Interviewer: What is the target?

Designer: It is a YCII-related domain-containing protein from Actinomycetota, possibly just one domain of it. The site is mostly helical, with some strand and loop.

Interviewer: The target sequence is MPQAGKSHLVIMFTVGPDDVAEGDRIFASHGEFMKGHPREGDVALLGYSVSKGPELSNPMDANSEPTGNTTFVVDEYYESPAGITRHWQDTTENWPEMSSSAPAWFAKATIVTLHNGTVVQAL

The starting binder, a nanobody, is QVQLQESGGGLVQAGGSLRLSCAASRSDGVFFIANWYRQPPGMQRELVATITSDGSTNYADSVKGRFTISRDRARNTVYLQMNSLKPEDTGVYYCNAVVLRYGALLPEDYWGQGTQVTVSS

Predicted structure:
Amino acid sequence: MPQAGKSHLVIMFTVGPDDVAEGDRIFASHGEFMKGHPREGDVALLGYSVSKGPELSNPMDANSEPTGNTTFVVDEYYESPAGITRHWQDTTENWPEMSSSAPAWFAKATIVTLHNGTVVQAL
Amino acid sequence: QVQLQESGGGLVQAGGSLRLSCAASRSDGVFFIANWYRQPPGMQRELVATITSDGSTNYADSVKGRFTISRDRARNTVYLQMNSLKPEDTGVYYCNAVVLRYGALLPEDYWGQGTQVTVSS
Repeated sequence: MPQAGKSHLVIMFTVGPDDVAEGDRIFASHGEFMKGHPREGDVALLGYSVSKGPELSNPMDANSEPTGNTTFVVDEYYESPAGITRHWQDTTENWPEMSSSAPAWFAKATIVTLHNGTVVQAL
Repeated sequence: QVQLQESGGGLVQAGGSLRLSCAASRSDGVFFIANWYRQPPGMQRELVATITSDGSTNYADSVKGRFTISRDRARNTVYLQMNSLKPEDTGVYYCNAVVLRYGALLPEDYWGQGTQVTVSS
């Protein structure tokens, strides 16, 4: 996992049950697309994952009831902010879903972002 | 914000040609849909031509066969080639585009400031 000082992009998407299957498809496509990102130099992708799980009714309580919604979390770590800049250029220009079905799915989601994070603690 | 910049307008004799350009003021994203509108003197703005991201085009009946909308992805620019111009083509031409900015998850709608086209008889 990336060290302190590296760049971090996080996007969390929460969708209703009818939109989970499309989310699965979109992020499978995204994972394949991300394989094209450079792994060395100042733009390097250092780590990438997409996780999903149930949204809970009380975010302060890990044992609270599920809402019925699903949260997808996209985590991307980069050597520097230049990696995030390169990512958005590539995504906008070259990820086919971004010019087709992905924006419609994004519009259905509740979204929380960390667009320009810096890693402050890491083990 | 993205600012669309029109250029290529001017004074031209009837039967002549002009090429209008519409470019983003920065290399901030890609055009999803682009339109040319025009506003003739004393009239309301009307749609002239549309190009979508897949290259499909559509034209107002009054310009069909004479005007061509096109796109240069490398220059992030949309063009309107206007041939066989008539005095009734006179007006302010506006670029309108839905642009997906780098870093945005949704495309947004933008307008240019307009460029004057005057066709003399």

With each chain numbered sequentially, how do they meet?

Designer: Mainly through the binder's CDR3, where Leu100, Tyr102, Leu105, Leu106 and Pro107 cover a patch around the target's Trp88, Thr92 and Pro103. CDR1 adds Val30 and Phe32. All structures and outcomes here are computed, and no experiment supports them.

Interviewer: The first trial is Y102G/G103E/L105W. How does it fare?

Designer: It comes out far behind in the prediction, with no reliable pose. Binder Tyr102 lies against the target's Trp88, Gln89, Thr92 and Glu93, hydrogen-bonding to the last, and glycine removes that side chain. Tryptophan may also crowd binder Leu105's place among target Trp88, Phe106 and Ile111.

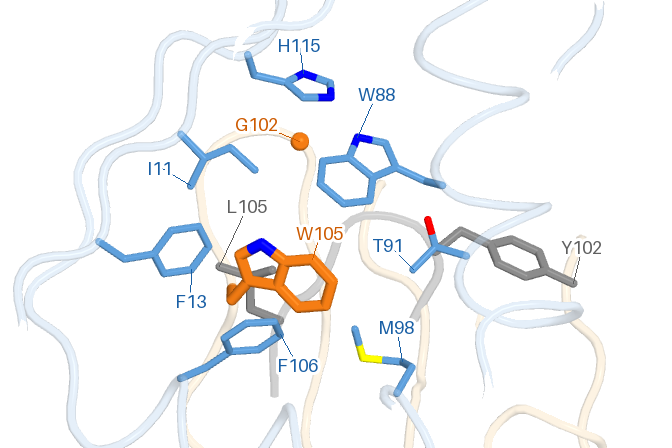
L105W and Y102G near target Trp88, Met98 and Phe106, with old side chains gray, new ones orange and target residues blue. In every panel, a dashed line is a polar contact in that particular model; the discussion ignores those that don't recur across predictions.

Interviewer: What about F32L/L100F?

Designer: This pair comes out ahead and becomes the parent sequence, the base for further swaps. Binder Phe100 keeps leucine's contacts with target Thr92 and Met98 and also reaches Pro103, while binder Leu32 lacks phenylalanine's steady contact with target Ser99. The ring's greater reach may help, but either swap could be responsible.

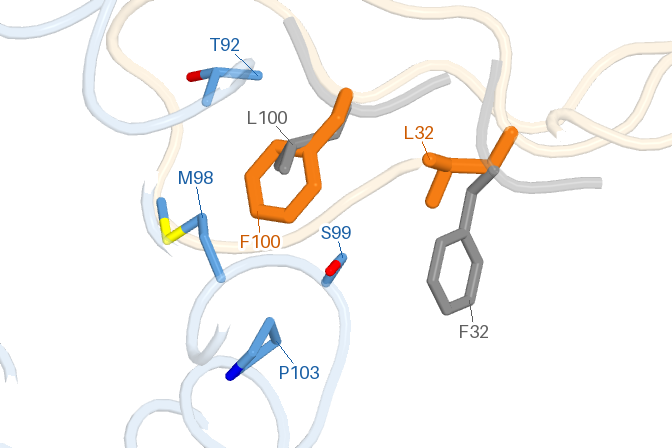
L100F and F32L with target Thr92, Met98, Ser99 and Pro103.

Interviewer: And Y102F/L106I?

Designer: The prediction puts it far behind, without a dependable placement. Phenylalanine keeps binder Tyr102's ring but drops the hydroxyl, its likely link to target Glu93. Isoleucine changes the shape of binder Leu106, which rests on target Pro103. Either modest change could matter.

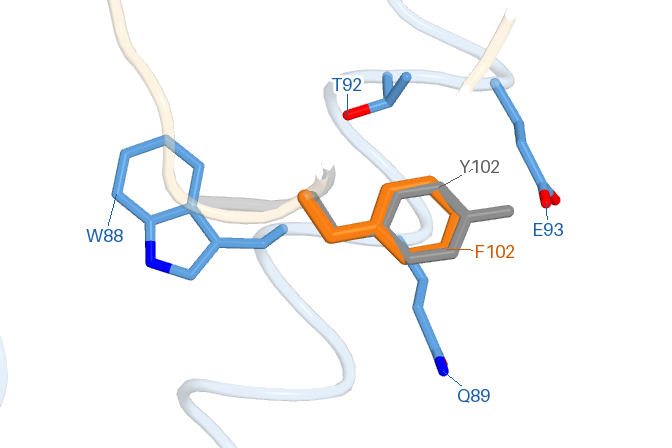
Y102F beside target Trp88, Gln89, Thr92 and Glu93.

Interviewer: How does F100G/G103F/L106F do?

Designer: It lands far behind, and its pose is uncertain. Glycine strips away binder Phe100's packing surface. Meanwhile, rings replace the binder's Leu106 and Gly103, which only grazes target Trp88 and His115. Bulk may be leaving a useful spot for places with little room.

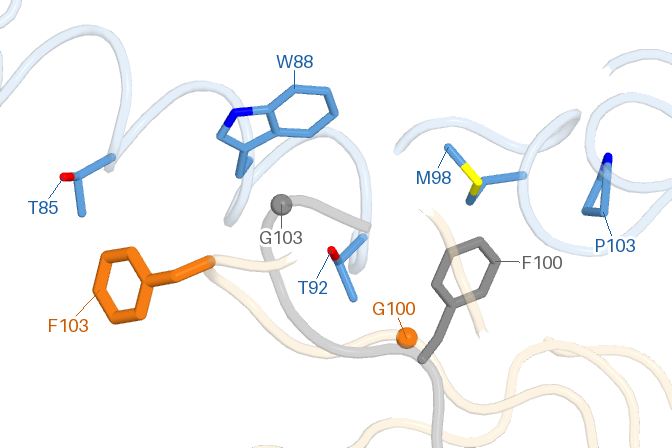
G103F and F100G near target Trp88, Thr92, Met98 and Pro103.

Interviewer: What happens with V30H/Y102A?

Designer: It also comes out far behind, with no convincing complex. Alanine can supply neither the broad face nor the hydrogen bond of binder Tyr102. Histidine puts a larger, polar ring where binder Val30 meets target Thr92, so both swaps disturb contacts with that threonine.

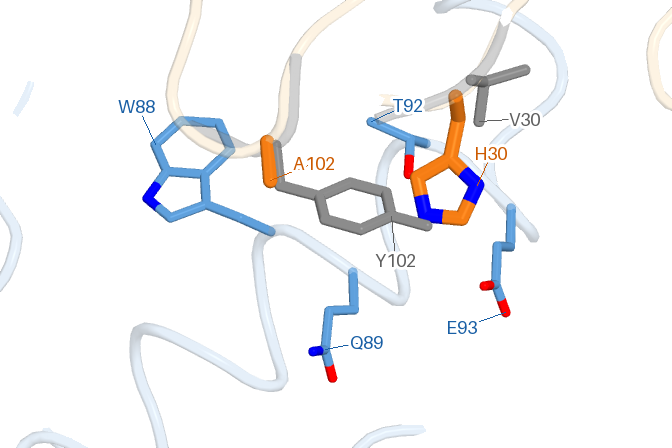
Y102A and V30H by target Trp88, Gln89, Thr92 and Glu93.

Interviewer: Next is V30G/Y102D/L105F.

Designer: That falls far behind the parent sequence and has no trustworthy pose. Aspartate at binder position 102 would bring negative charge near target Glu93, plausibly trading a hydrogen bond for repulsion. The binder also loses Val30's side chain and gains a rigid ring at 105.

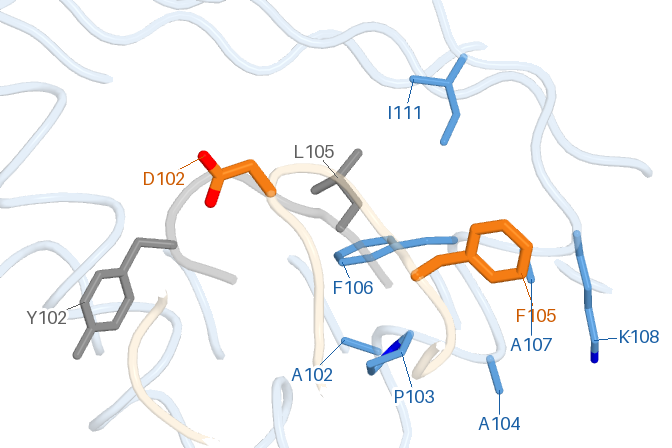
L105F and Y102D, overlaid on the earlier design's pose, with target Pro103, Phe106, Ala107 and Ile111.

Interviewer: Where does F100L/L105V/P107W end up?

Designer: Far behind, with its docking unresolved. Leucine at binder position 100 is compatible with the starting pose, so I suspect the others more. Valine may be too short for Leu105's hydrophobic contacts, and tryptophan replaces binder Pro107, which now just brushes target Pro103 but may stiffen the loop.

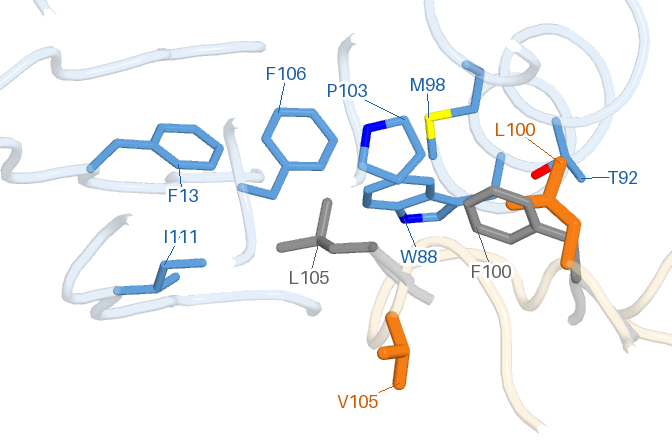
L105V and F100L, overlaid on the earlier design's pose, among target Trp88, Met98, Phe106 and Ile111.

Interviewer: And Y102S/L106P/P107E?

Designer: In the prediction it trails by a wide margin, finding no firm pose. Serine has a hydroxyl but little of binder Tyr102's reach toward target Glu93. Moving the binder's proline from 107 to 106 could also reshape the backbone facing target Pro103.

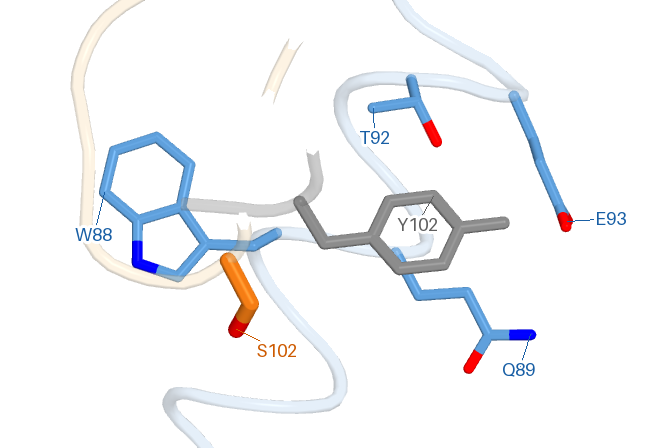
Y102S with target Trp88, Gln89, Thr92 and Glu93.

Interviewer: What does G103N/L105M give?

Designer: A design that comes out far behind and cannot be placed reliably. Methionine is hydrophobic like binder Leu105, but unbranched, and may fit less snugly against target Trp88 and Phe106. Alternatively, the loop may need backbone angles at binder position 103 that glycine adopts most easily.

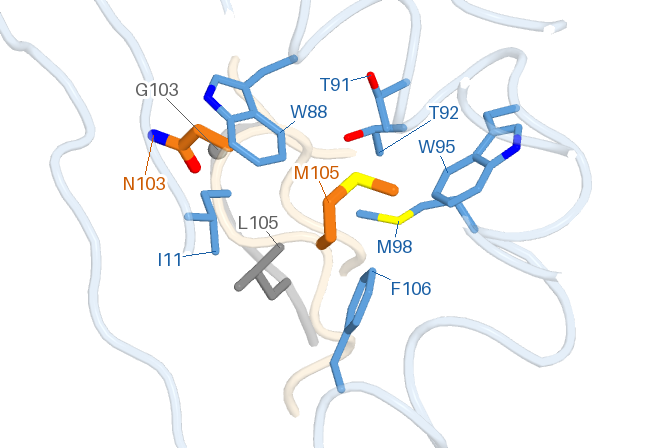
L105M and G103N, overlaid on the earlier design's pose, near target Trp88, Thr92, Met98 and Phe106.

Interviewer: How about F100Y/G103S/L106F?

Designer: Its outcome is far behind, again without a settled pose. Tyrosine adds a hydroxyl where binder Phe100 meets target Met98 and Pro103, and burying one without a partner is costly. But the binder's Gly103 and Leu106 grow too, so the cause stays open.

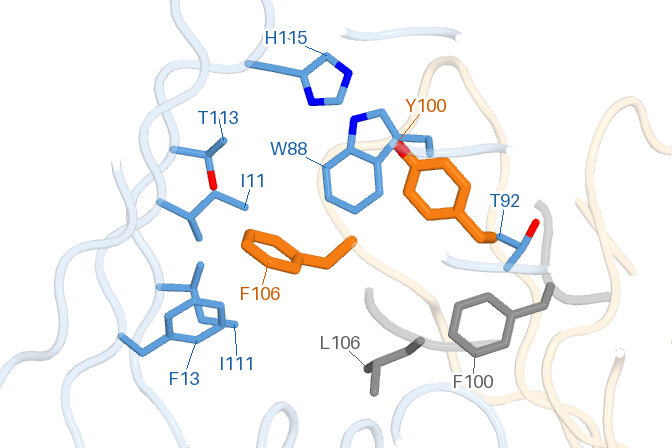
F100Y and L106F with target Phe13, Trp88, Thr92 and Ile111.

Interviewer: Then R101T/G103T/L106P?

Designer: It comes out well behind, a large drop with no credible pose. Binder Arg101 only skims target Thr92, so little direct contact is at stake there. A branched threonine at 103 and a proline at 106 both restrict the binder's backbone, which could distort CDR3.

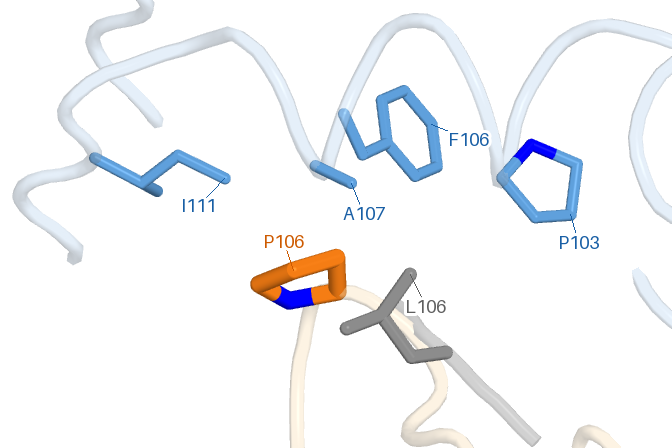
L106P near target Pro103, Phe106, Ala107 and Ile111.

Interviewer: What is the result for Y102I/L105I?

Designer: The pair finishes far behind, and no arrangement is dependable. Isoleucine cannot make binder Tyr102's side-chain hydrogen bond, and it branches closer to the backbone than binder Leu105 does. Hydrophobicity alone seems insufficient beside target Trp88.

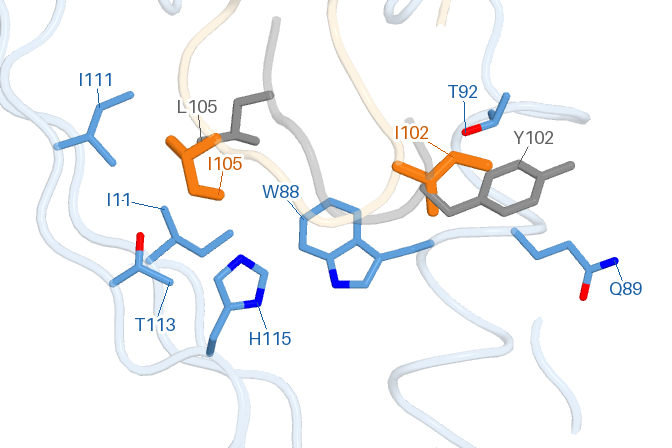
L105I and Y102I around target Trp88, Gln89, Thr92 and Ile111.

Interviewer: And G103K/A104M/L105F?

Designer: Far behind in the prediction, with the pose in doubt. The binder's Gly103 and Ala104 touch target Trp88 only lightly, and Ala104 also grazes target Met98. Enlarging both along with Leu105 may overfill the space around that tryptophan.

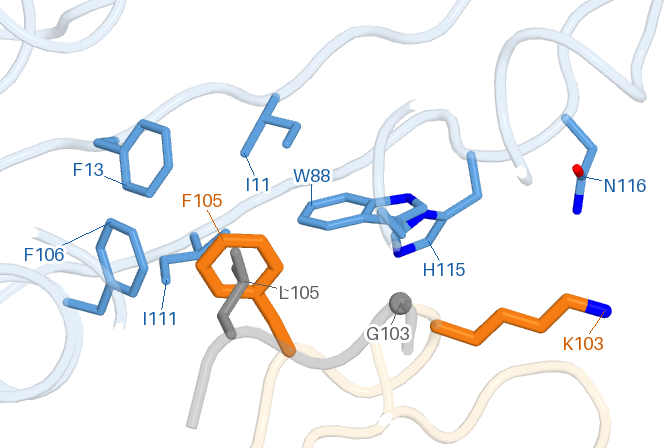
L105F and G103K near target Phe13, Trp88, Phe106 and His115.

Interviewer: How does A104M/L105Y compare?

Designer: It too comes out far behind and lacks a clear pose. Binder Gly103 is intact, so the changes at 104 and 105 suffice. Methionine may crowd the loop, or tyrosine's size and hydroxyl may suit the nonpolar surface of target Phe106 and Ile111 poorly.

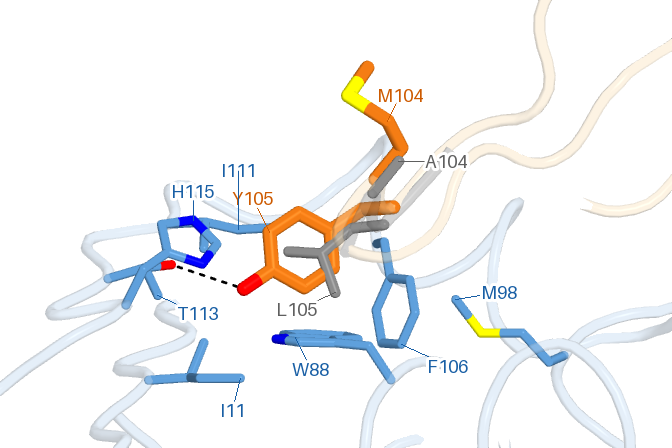
L105Y and A104M with target Trp88, Met98, Phe106 and Ile111.

Interviewer: What about G29V/S53K/V98A?

Designer: It comes out ahead and is the new parent sequence. In CDR2, binder Ser53 has no steady target contact, whereas Lys53 lies against target Glu93 and hydrogen-bonds to its backbone and to Ser99. The binder's unchanged framework residue Arg73 gains a salt bridge to Glu93. Binder Val29 newly brushes that glutamate, while position 98 stays out of contact. Long, positive side chains suit this acidic spot, although lysine's share isn't isolated.

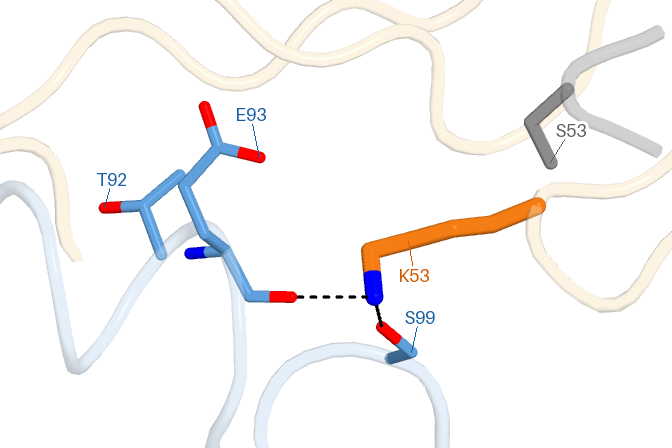
S53K beside target Thr92, Glu93 and Ser99.

Interviewer: And I33V/F100M?

Designer: The prediction puts it ahead, so both swaps are kept. Binder Met100 still meets target Thr92 and Met98 but gives up phenylalanine's contact with Pro103, and binder Lys53 loses its hydrogen bond to target Ser99. Binder position 33 makes no steady contact before or after. The contacts don't explain the gain, but they suggest that a ring at 100 is dispensable.

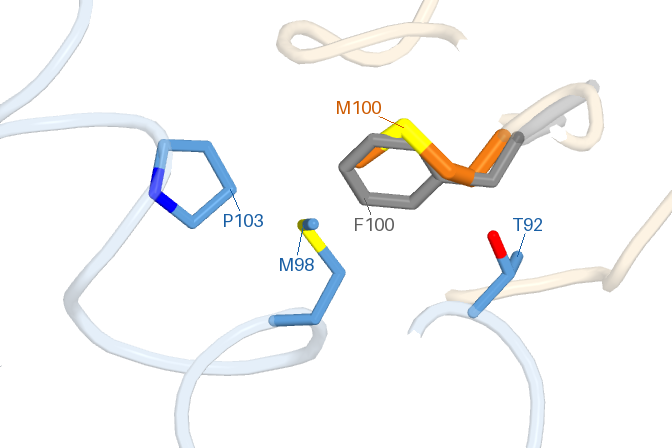
F100M with target Thr92, Met98 and Pro103.

Interviewer: Which design is best overall?

Designer: That last one, carrying G29V/F32L/I33V/S53K/V98A/L100M. It comes out far ahead of the start, with a confidently predicted interface in which binder Leu32 now rests on target Ser99.

Its sequence is QVQLQESGGGLVQAGGSLRLSCAASRSDVVFLVANWYRQPPGMQRELVATITKDGSTNYADSVKGRFTISRDRARNTVYLQMNSLKPEDTGVYYCNAAVMRYGALLPEDYWGQGTQVTVSS

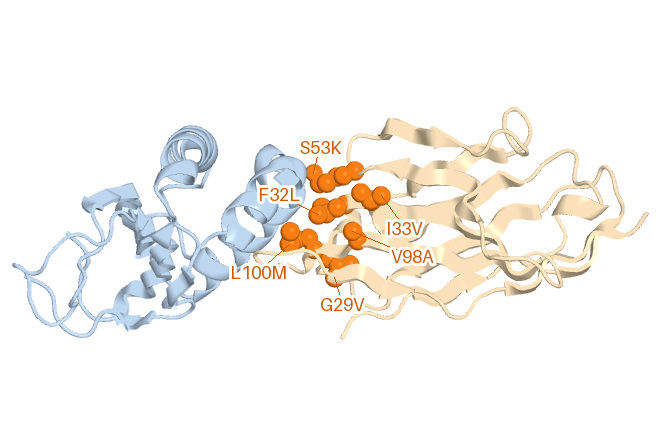
The final complex, with the target pale blue, the binder pale orange and side chains that differ from the start as orange spheres.

Interviewer: So what does this target want from a binder?

Designer: The predictions favor a preserved CDR3 core. That means tyrosine at binder position 102, spanning target Trp88, Gln89 and Thr92 and hydrogen-bonding to Glu93, and leucine at 105 against target Trp88, Phe106 and Ile111. Binder positions 103 and 104 stay small, and Leu106 and Pro107 cover target Pro103.

Binder position 100 accepts leucine, phenylalanine or methionine against target Thr92 and Met98, with methionine in the best design. Around that core, the predictions favor the binder's compact, hydrophobic Val30 on target Thr92, and its positive Lys53 and Arg73 at target Glu93.

They argue against replacing binder Tyr102 or Leu105, even with similar residues, and against adding bulk or moving the proline within that loop. Since the swaps always come in groups, these cautions are firmer for the loop as a whole than for any single position.